Designing a small protein binder for FlbD

How does a small protein hold a surface where oily side chains lie among charged ones? This largely helical site on FlbD, a flagellar protein from Chlamydiia, mixes phenylalanine, isoleucine and tyrosine with lysine, arginine and acidic residues. A binder must cover the nonpolar patches without stranding charges away from water.

The target sequence: MIRLTKFTGEEFFLNPDTVKSIEDVGDTVLTLVTGERLLIQESPEKFRKMFIAYKKELYMSALVSPDVPNMMAVQAGHGESNGH

The starting binder, of 93 residues: SPDLPRRVRRVVFLRDDDGERLAFVNVSDDASPAERRRLLPILARAAAPYGDVEVFVGPESGVPPFPPEIFPNYQELSAAELAAFIAEAERAQ

In silico complex, binder last:
């Protein structure tokens, strides 16, 4: 679940996996998989950031030990500028 | 176990809003949390040819796919690309 703000200023929670598409038409419009459309205050860029953070938390919860923080987020290509 | 990389089922690359490349790797549901933790550094080494990539490992089921219409930098590895990724992970083990 992520916390969003209706265009009216009222906060609500949404499962971001129910979102089919997002549009910026002066307001941010979410179209849900049900066909329902929601107007929110968050920008499309902020919504994508919140979605990615939500997914990161799902993956991290599958690996987390209380004694081993952030093991899920290991940097690939550490220190490389290039050999690629 | 030498067959751990063969439990990889899906790899999705995205870019975040800072331009950082992320890899979301799903492995077979029969892989334990401890096995997924052991895979993480192996898969990070296998992802190195794609550049600076932050790698996330999780189970195949219970994590719905990213919708490509929302994420303009969405890239899922094809079957052939996945096989090459697995072979690289086996070598990097």
């Amino acid at each position: 679940m992520i916390r969003l703000t209706k265009f009216t200023g009222e906060e609500f929670f949404l499962n971001p996996d129910t979102v089919k598409s997002i549009e910026d038409v002066g307001d941010t419009v979410l179209t849900l998989v049900t066909g329902e459309r929601l107007l929110i205050q968050e920008s499309p860029e902020k919504f994508r950031k919140m979605f990615i953070a939500y997914k990161k938390e799902l993956y991290m919860s599958a690996l987390v030990s209380p004694d081993v923080p952030n093991m899920m987020a290991v940097q690939a290509g550490h220190g490389e500028s290039n050999g690629h | 176990s030498p067959d751990l990389p063969r439990r990889v089922r899906r790899v999705v690359f995205l870019r975040d809003d800072d331009g950082e490349r992320l890899a979301f790797v799903n492995v077979s549901d029969d892989a334990s949390p401890a096995e997924r933790r052991r895979l993480l550094p192996i898969l990070a080494r296998a992802a190195a040819p794609y550049g600076d990539v932050e790698v996330f490992v999780g189970p195949e089921s219970g994590v719905p796919p990213f919708p490509p219409e929302i994420f303009p930098n969405y890239q899922e590895l094809s079957a052939a690309e996945l096989a090459a990724f697995i072979a690289e992970a086996e070598r990097a083990q």

All structures and binding outcomes here are computed predictions, and none comes from an assay. Each variant is compared with the baseline, the best design up to that point. Substitutions are always in the binder, and residues of FlbD are marked as the target's.

1. Do aspartate in place of Phe24 and glutamate in place of Pro49 compromise recognition of the target? Yes, predicted recognition is severely compromised. Phe24, on the second strand, lies against target Lys55, Lys56 and Tyr59, whereas aspartate finds no steady partner. The binder shifts, and its Asn26 loses a hydrogen bond to target Tyr59. Position 49 makes no steady contact either way, so the missing ring is the likelier cause.

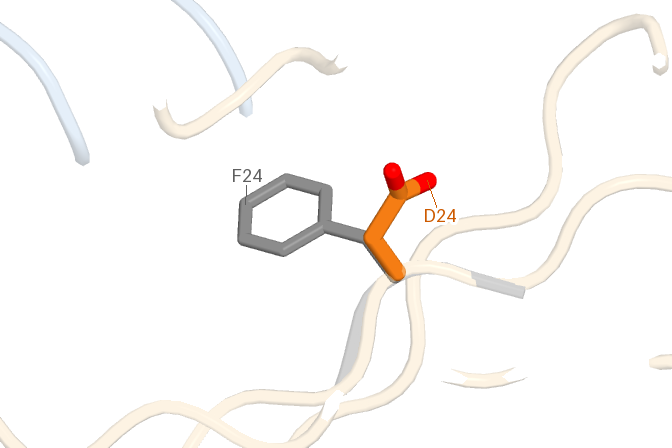
Aspartate in place of Phe24, with no target residue near enough to draw; close-ups show old side chains gray, new ones orange and target residues blue. Dashes in these pictures mark polar contacts in a single prediction; some don't hold up in repeat predictions, and the text doesn't count them.

2. Is the variant with glutamine in place of Arg36 and glycine in place of Asp52 a stronger binder than the baseline? No, it is predicted to be about equivalent. Arg36, in the first helix, gives up a hydrogen bond to the backbone of target Ala62, and the loop glycine only grazes the target. In a shifted pose, Gln36 and its helix neighbors settle against target Met60, perhaps compensating.

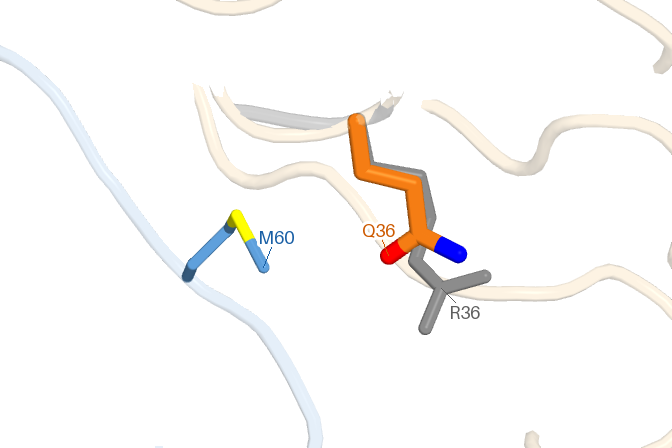
Glutamine in place of Arg36, with target Met60.

3. With alanine in place of Glu54 and leucine in place of Phe56, does the binder hold the target more or less avidly? Less avidly, the prediction suggests. Both sit on the third strand. Alanine cannot keep the salt bridge from Glu54 to target Lys56, and leucine, though still touching target Lys56 and Tyr59, offers no flat aromatic face. Either loss could matter.

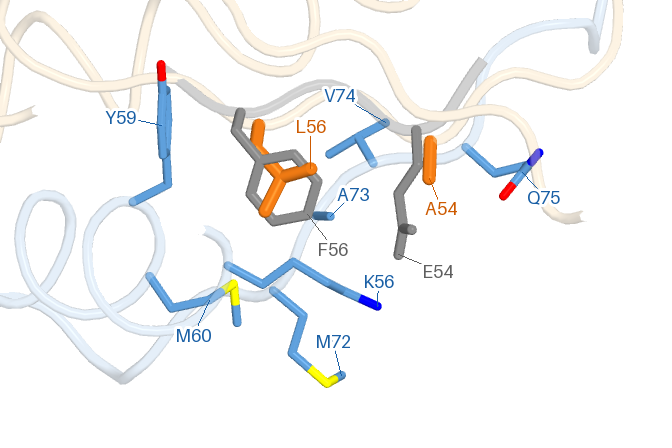
Alanine in place of Glu54 and leucine in place of Phe56, with target residues including Lys56, Tyr59 and Ala73.

4. Should phenylalanine in place of Asp17, with lysine in place of Arg36, be avoided? Not necessarily; the pair is computed to be neutral. Asp17, in a loop, only brushes target Lys49, while the ring rests on target Glu45 and Lys49, charged partners that probably reward it little. As the binder shifts, Lys36 trades the backbone hydrogen bond for contact with target Met60, much as glutamine does.

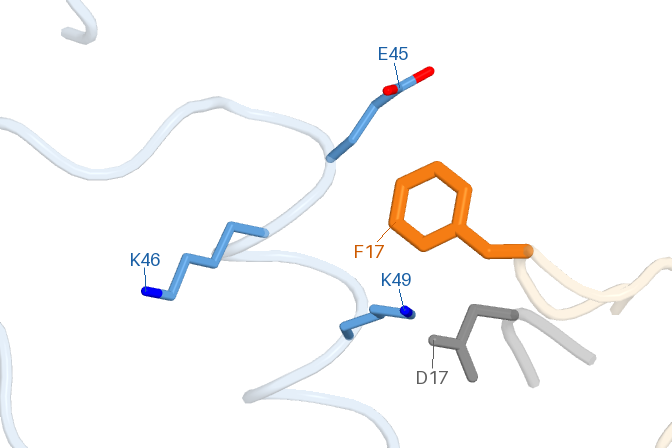
Phenylalanine in place of Asp17, with target Glu45, Lys46 and Lys49.

5. In which direction do glutamate in place of Asp52 and tyrosine in place of Phe66 shift affinity? Downward; predicted affinity drops. Phe66, in the long loop after the third strand, touches target Phe51 and Lys55, but tyrosine keeps only the lysine. Its hydroxyl may sit poorly beside the nonpolar patch, although Glu52, which just skims the target's tail, cannot be cleared of blame.

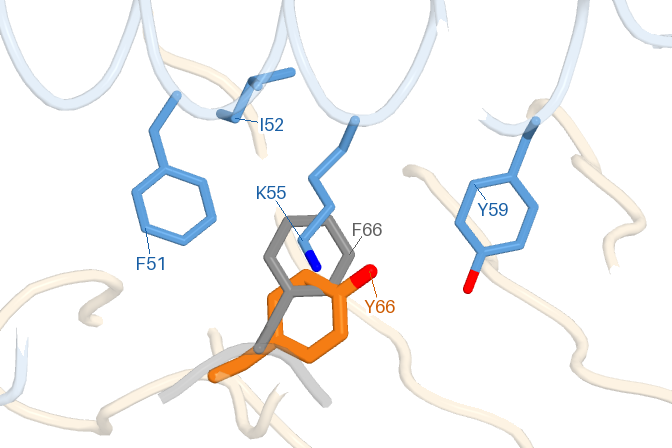
Tyrosine in place of Phe66, with target Phe51, Ile52, Lys55 and Tyr59.

6. Do phenylalanine in place of Arg37 and aspartate in place of Glu69 compromise recognition? No, modelled recognition is essentially unaffected. Arg37, in the first helix, leans on target Leu63 and hydrogen-bonds to its backbone. The ring instead meets target Val68 and Met71, plausibly a fair exchange of polar for nonpolar contact. Either acid at loop position 69 scarcely reaches the target.

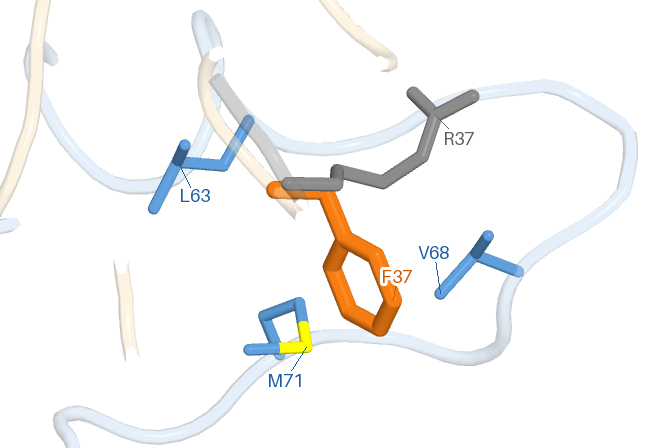
Phenylalanine in place of Arg37, with target Leu63, Val68 and Met71.

7. Is the variant with tyrosine in place of Arg37 and aspartate in place of Gly51 stronger than the baseline? No, predicted binding is about equal. Tyrosine also leaves target Leu63 for Val68 and Met71, and the new loop aspartate hardly touches the target. Position 37 seems to accept either arginine or an aromatic ring.

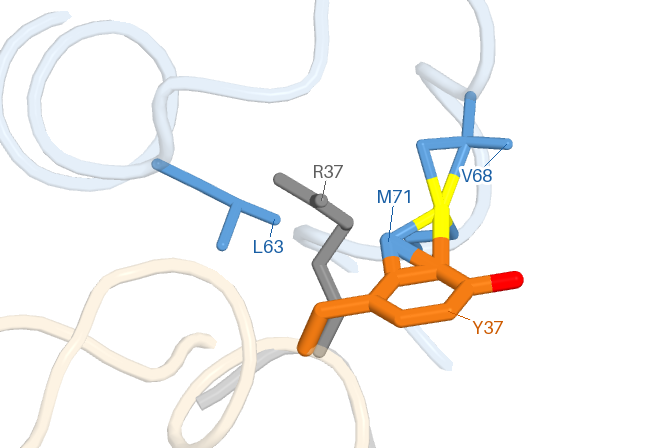
Tyrosine in place of Arg37, with target Leu63, Val68 and Met71.

8. After valine goes in place of both Arg15 and Gly58, is binding more or less avid? Less avid, according to the model. Position 15, on the first strand, loses only a faint touch on target Ile52. Val58, on the third, presses on target Tyr59, the pose moves, and binder Asn26 loses its hydrogen bond to that tyrosine. Glycine may leave room that the ring needs.

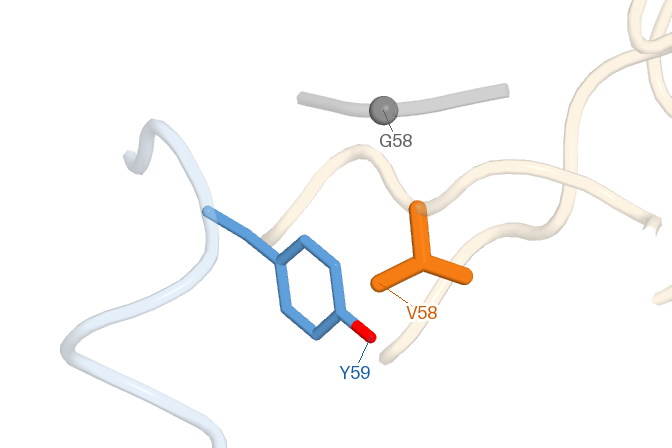
Valine in place of Gly58, with target Tyr59.

9. Should leucine in place of Pro33, tryptophan in place of Val53 and tyrosine in place of Phe56 be avoided? No, together they boost predicted binding, and this variant becomes the baseline. Leu33, in the first helix, reaches target Met60, where proline only skimmed target Ala62 and Leu63. Tyr56 keeps the ring's contacts and adds a hydrogen bond to target Lys56, while Trp53 has no steady partner. The pose shifts, costing binder Arg36 and Arg37 their hydrogen bonds, and no single substitution can claim the gain.

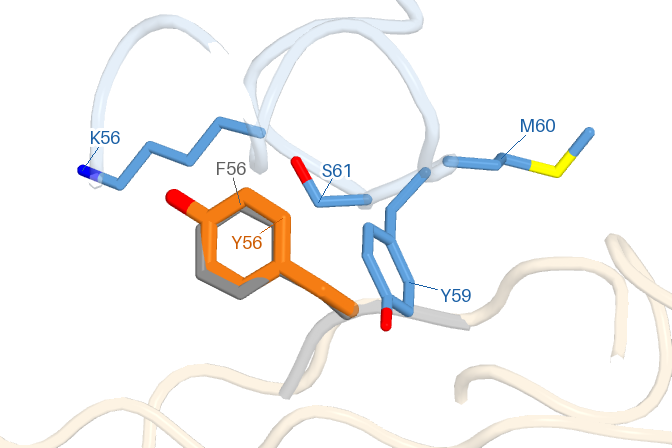
Tyrosine in place of Phe56, with target Lys56, Tyr59, Met60 and Ser61.

10. Which way do phenylalanine in place of Tyr56 and glycine in place of Glu69 move affinity? Neither way; computed affinity is about unchanged. Phenylalanine loses the hydrogen bond to target Lys56 but still covers it and target Tyr59. Gly69, replacing a marginal contact, forms a backbone hydrogen bond with target Ile22. The effects may cancel, or both may be small.

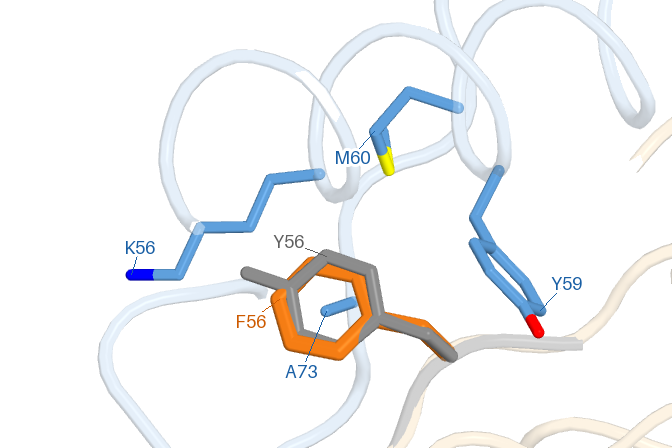
Phenylalanine in place of Tyr56, with target Lys56, Tyr59, Met60 and Ala73.

11. Do glutamate in place of Arg36, alanine in place of Val55 and histidine in place of Phe71 compromise recognition? Yes, predicted recognition suffers greatly, and no reliable bound arrangement emerges. In the baseline, Arg36 and the strand residue Val55 hardly meet the target, whereas Phe71, in the long loop, nestles against target Arg48, Phe51 and Ile52. A more polar ring there is the leading suspect, though the other changes could disturb the fold or approach.

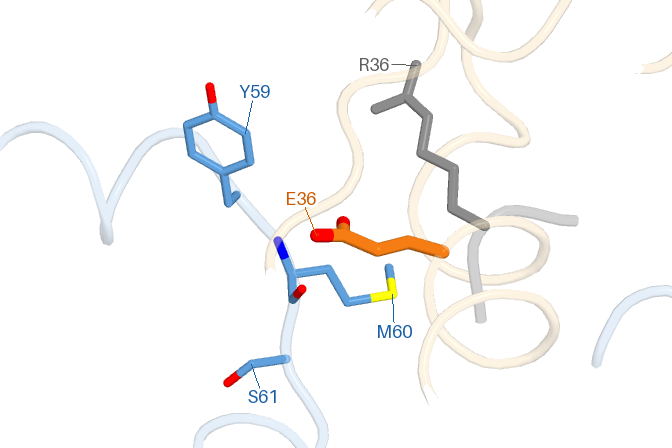
Glutamate in place of Arg36, with target Tyr59, Met60 and Ser61.

12. Is the variant with threonine in place of Ser32 and proline in place of Phe66 stronger than the baseline? Yes, it is predicted to be stronger, and both substitutions carry forward. Position 32 has no steady contact before or after, and proline touches target Lys55 just as phenylalanine does. Proline may help by stiffening the loop. In the shifted pose, binder Arg36 and Arg37 regain their hydrogen bonds to the target backbone.

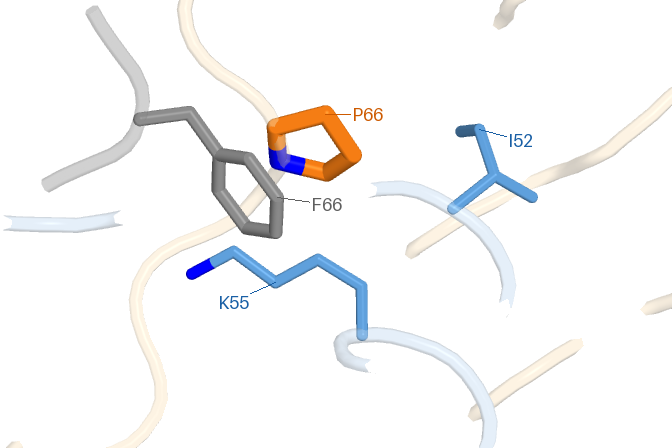
Proline in place of Phe66, with target Ile52 and Lys55.

13. With histidine in place of Glu20 and tyrosine in place of Phe71, is binding more or less avid? Far less avid, by prediction. Glu20, on the second strand, forms a salt bridge with target Lys56 that histidine does not replace. Tyr71 keeps the ring's contacts and adds a hydrogen bond to the backbone of target Arg48, yet the binder moves and both helix arginines lose their backbone bonds. The lost charge, the added hydroxyl or both may be responsible.

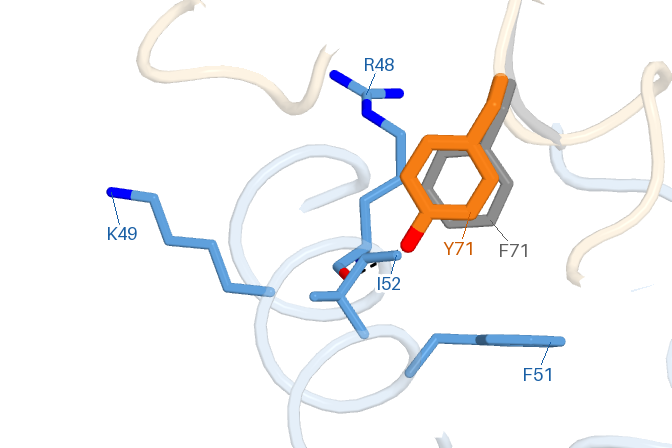
Tyrosine in place of Phe71, with target Arg48, Lys49, Phe51 and Ile52.

14. Should phenylalanine in place of Tyr56, serine in place of Pro67 and leucine in place of Ile70 be avoided? As a set, yes; predicted binding drops. Position 56 keeps its partners, but in the long loop serine largely gives up proline's contact with target Phe51. Ile70 fits among target Ser21, Ile22, Phe47, Arg48 and Phe51; leucine gains target Val19 but misses Phe47 and Arg48. Shape appears to count here as well as oiliness.

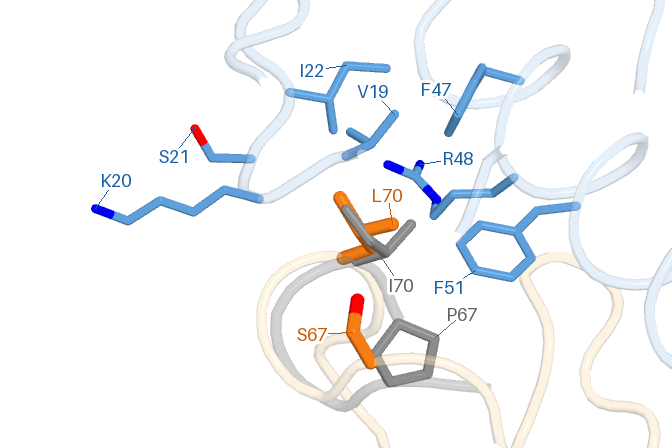
Leucine in place of Ile70 and serine in place of Pro67, with target residues including Ile22, Phe47, Arg48 and Phe51.

15. In which direction do isoleucine in place of Glu54 and phenylalanine in place of Tyr56 shift affinity? Downward; affinity is expected to fall. Glu54 now only grazes target Lys56, and isoleucine touches target Gln75 instead. Phe56 retains tyrosine's contacts, so contacts explain little. Both variants lacking Glu54 fare worse, hinting that an acid near the lysine helps, but both also alter position 56.

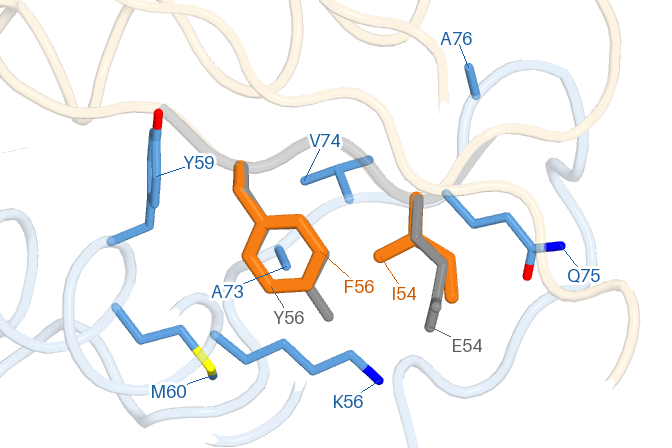
Phenylalanine in place of Tyr56 and isoleucine in place of Glu54, with target residues including Lys56, Tyr59 and Gln75.

16. Do leucine in place of Ala46 and phenylalanine in place of Pro66 compromise recognition? Yes, recognition is compromised in the model. Position 46, in the first helix, has no steady contact either way, and either residue at 66 touches target Lys55. The pose shifts, and binder Arg37 and Val63 lose hydrogen bonds. This fits the idea that proline shapes the loop, though Leu46 may contribute.

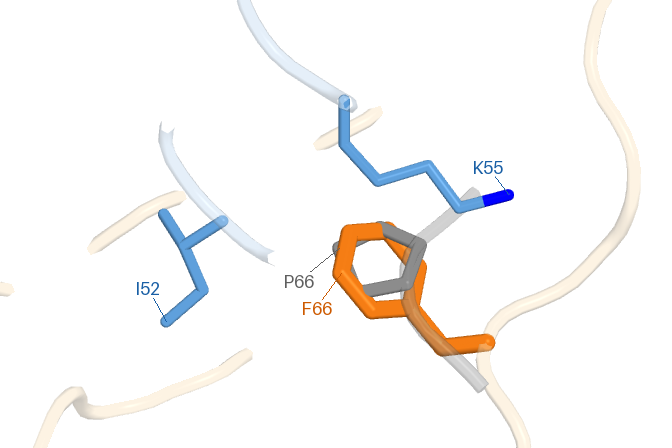
Phenylalanine in place of Pro66, with target Ile52 and Lys55.

17. Is the variant with isoleucine in place of Leu14 and lysine in place of Pro64 stronger than the baseline? Yes, its predicted binding is stronger, making it the new baseline. Lys64, in the long loop, preserves the backbone hydrogen bond to target Lys55 and adds contact with target Asp17. Opposite charges may help, though no salt bridge appears. Ile14, on the first strand, eases away from target Ile52, and its share is unknown.

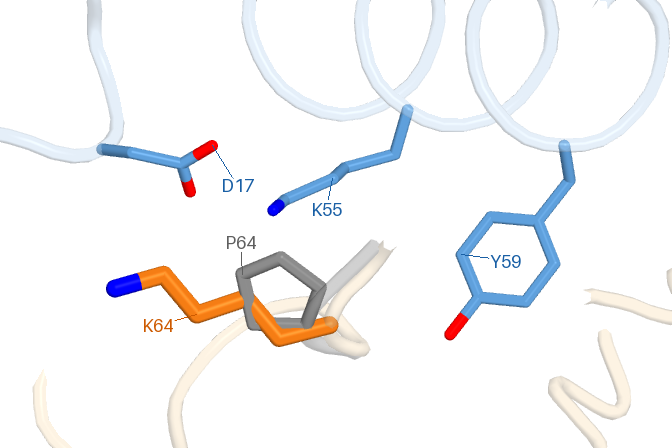
Lysine in place of Pro64, with target Asp17, Lys55 and Tyr59.

18. With leucine in place of both Asp17 and Pro59, is binding more or less avid? Less avid, the computation suggests. In this baseline, binder Asp17 forms a salt bridge with target Arg48, and Pro59, on the third strand, rests on target Ala62. Neither leucine finds a steady partner, and the pose moves. Asp17 has no such bridge in the starting design, which may explain why phenylalanine is tolerated there.

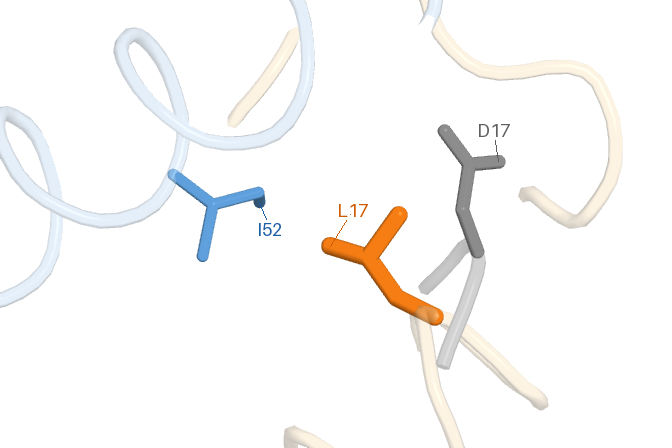
Leucine in place of Asp17, with target Ile52.

19. Should glutamine in place of Tyr56, with serine in place of Ile70, be avoided? Yes, predicted binding drops sharply, and the model cannot place the binder with confidence. Tyr56 covers target Lys56, Tyr59 and Met60, while Ile70 fills the patch around target Ile22, Phe47 and Phe51. Smaller polar side chains probably weaken both anchors at once.

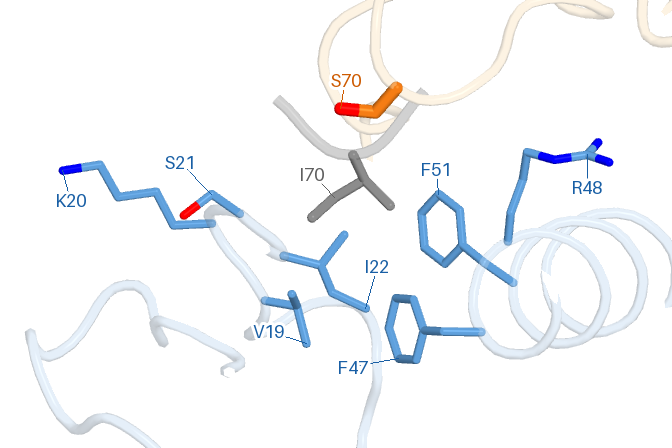
Serine in place of Ile70, with target residues including Ile22, Phe47, Arg48 and Phe51.

The best design overall is variant 17, predicted to bind far better than the start and with a confidently modelled interface. It carries Ile14, Thr32, Leu33, Trp53, Tyr56, Lys64 and Pro66.

Its sequence: SPDLPRRVRRVVFIRDDDGERLAFVNVSDDATLAERRRLLPILARAAAPYGDWEVYVGPESGVKPPPPEIFPNYQELSAAELAAFIAEAERAQ

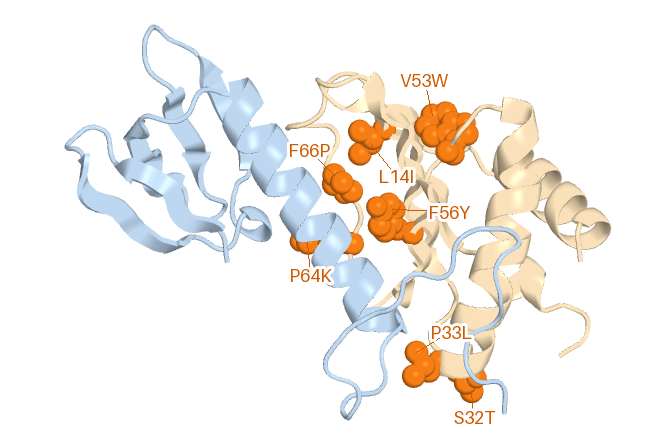
The final complex, with the target pale blue, the binder pale orange and side chains that differ from the start as orange spheres.

What does this target want? The predictions favor two nonpolar anchors, although substitutions always come in groups and individual roles are inferred. On the binder's strands, Phe24 and an aromatic ring at 56 cover the region around target Tyr59, with Asn26 supplying a hydrogen bond and Gly58 leaving room. In the long loop, Pro67, Ile70 and Phe71 gather around target Phe51, apparently aided by Pro66.

Around these anchors, the predictions favor complementary charges: binder Asp17, Asp18 and Glu20 paired with target Arg48, Lys49 and Lys56, Glu54 kept nearby, and binder Lys64 beside target Asp17. Helix positions 36 and 37 appear more forgiving. The predictions argue against shrinking the anchors or making them polar, adding hydroxyls to the loop's rings, crowding target Tyr59, and removing an acid that has a salt-bridge partner.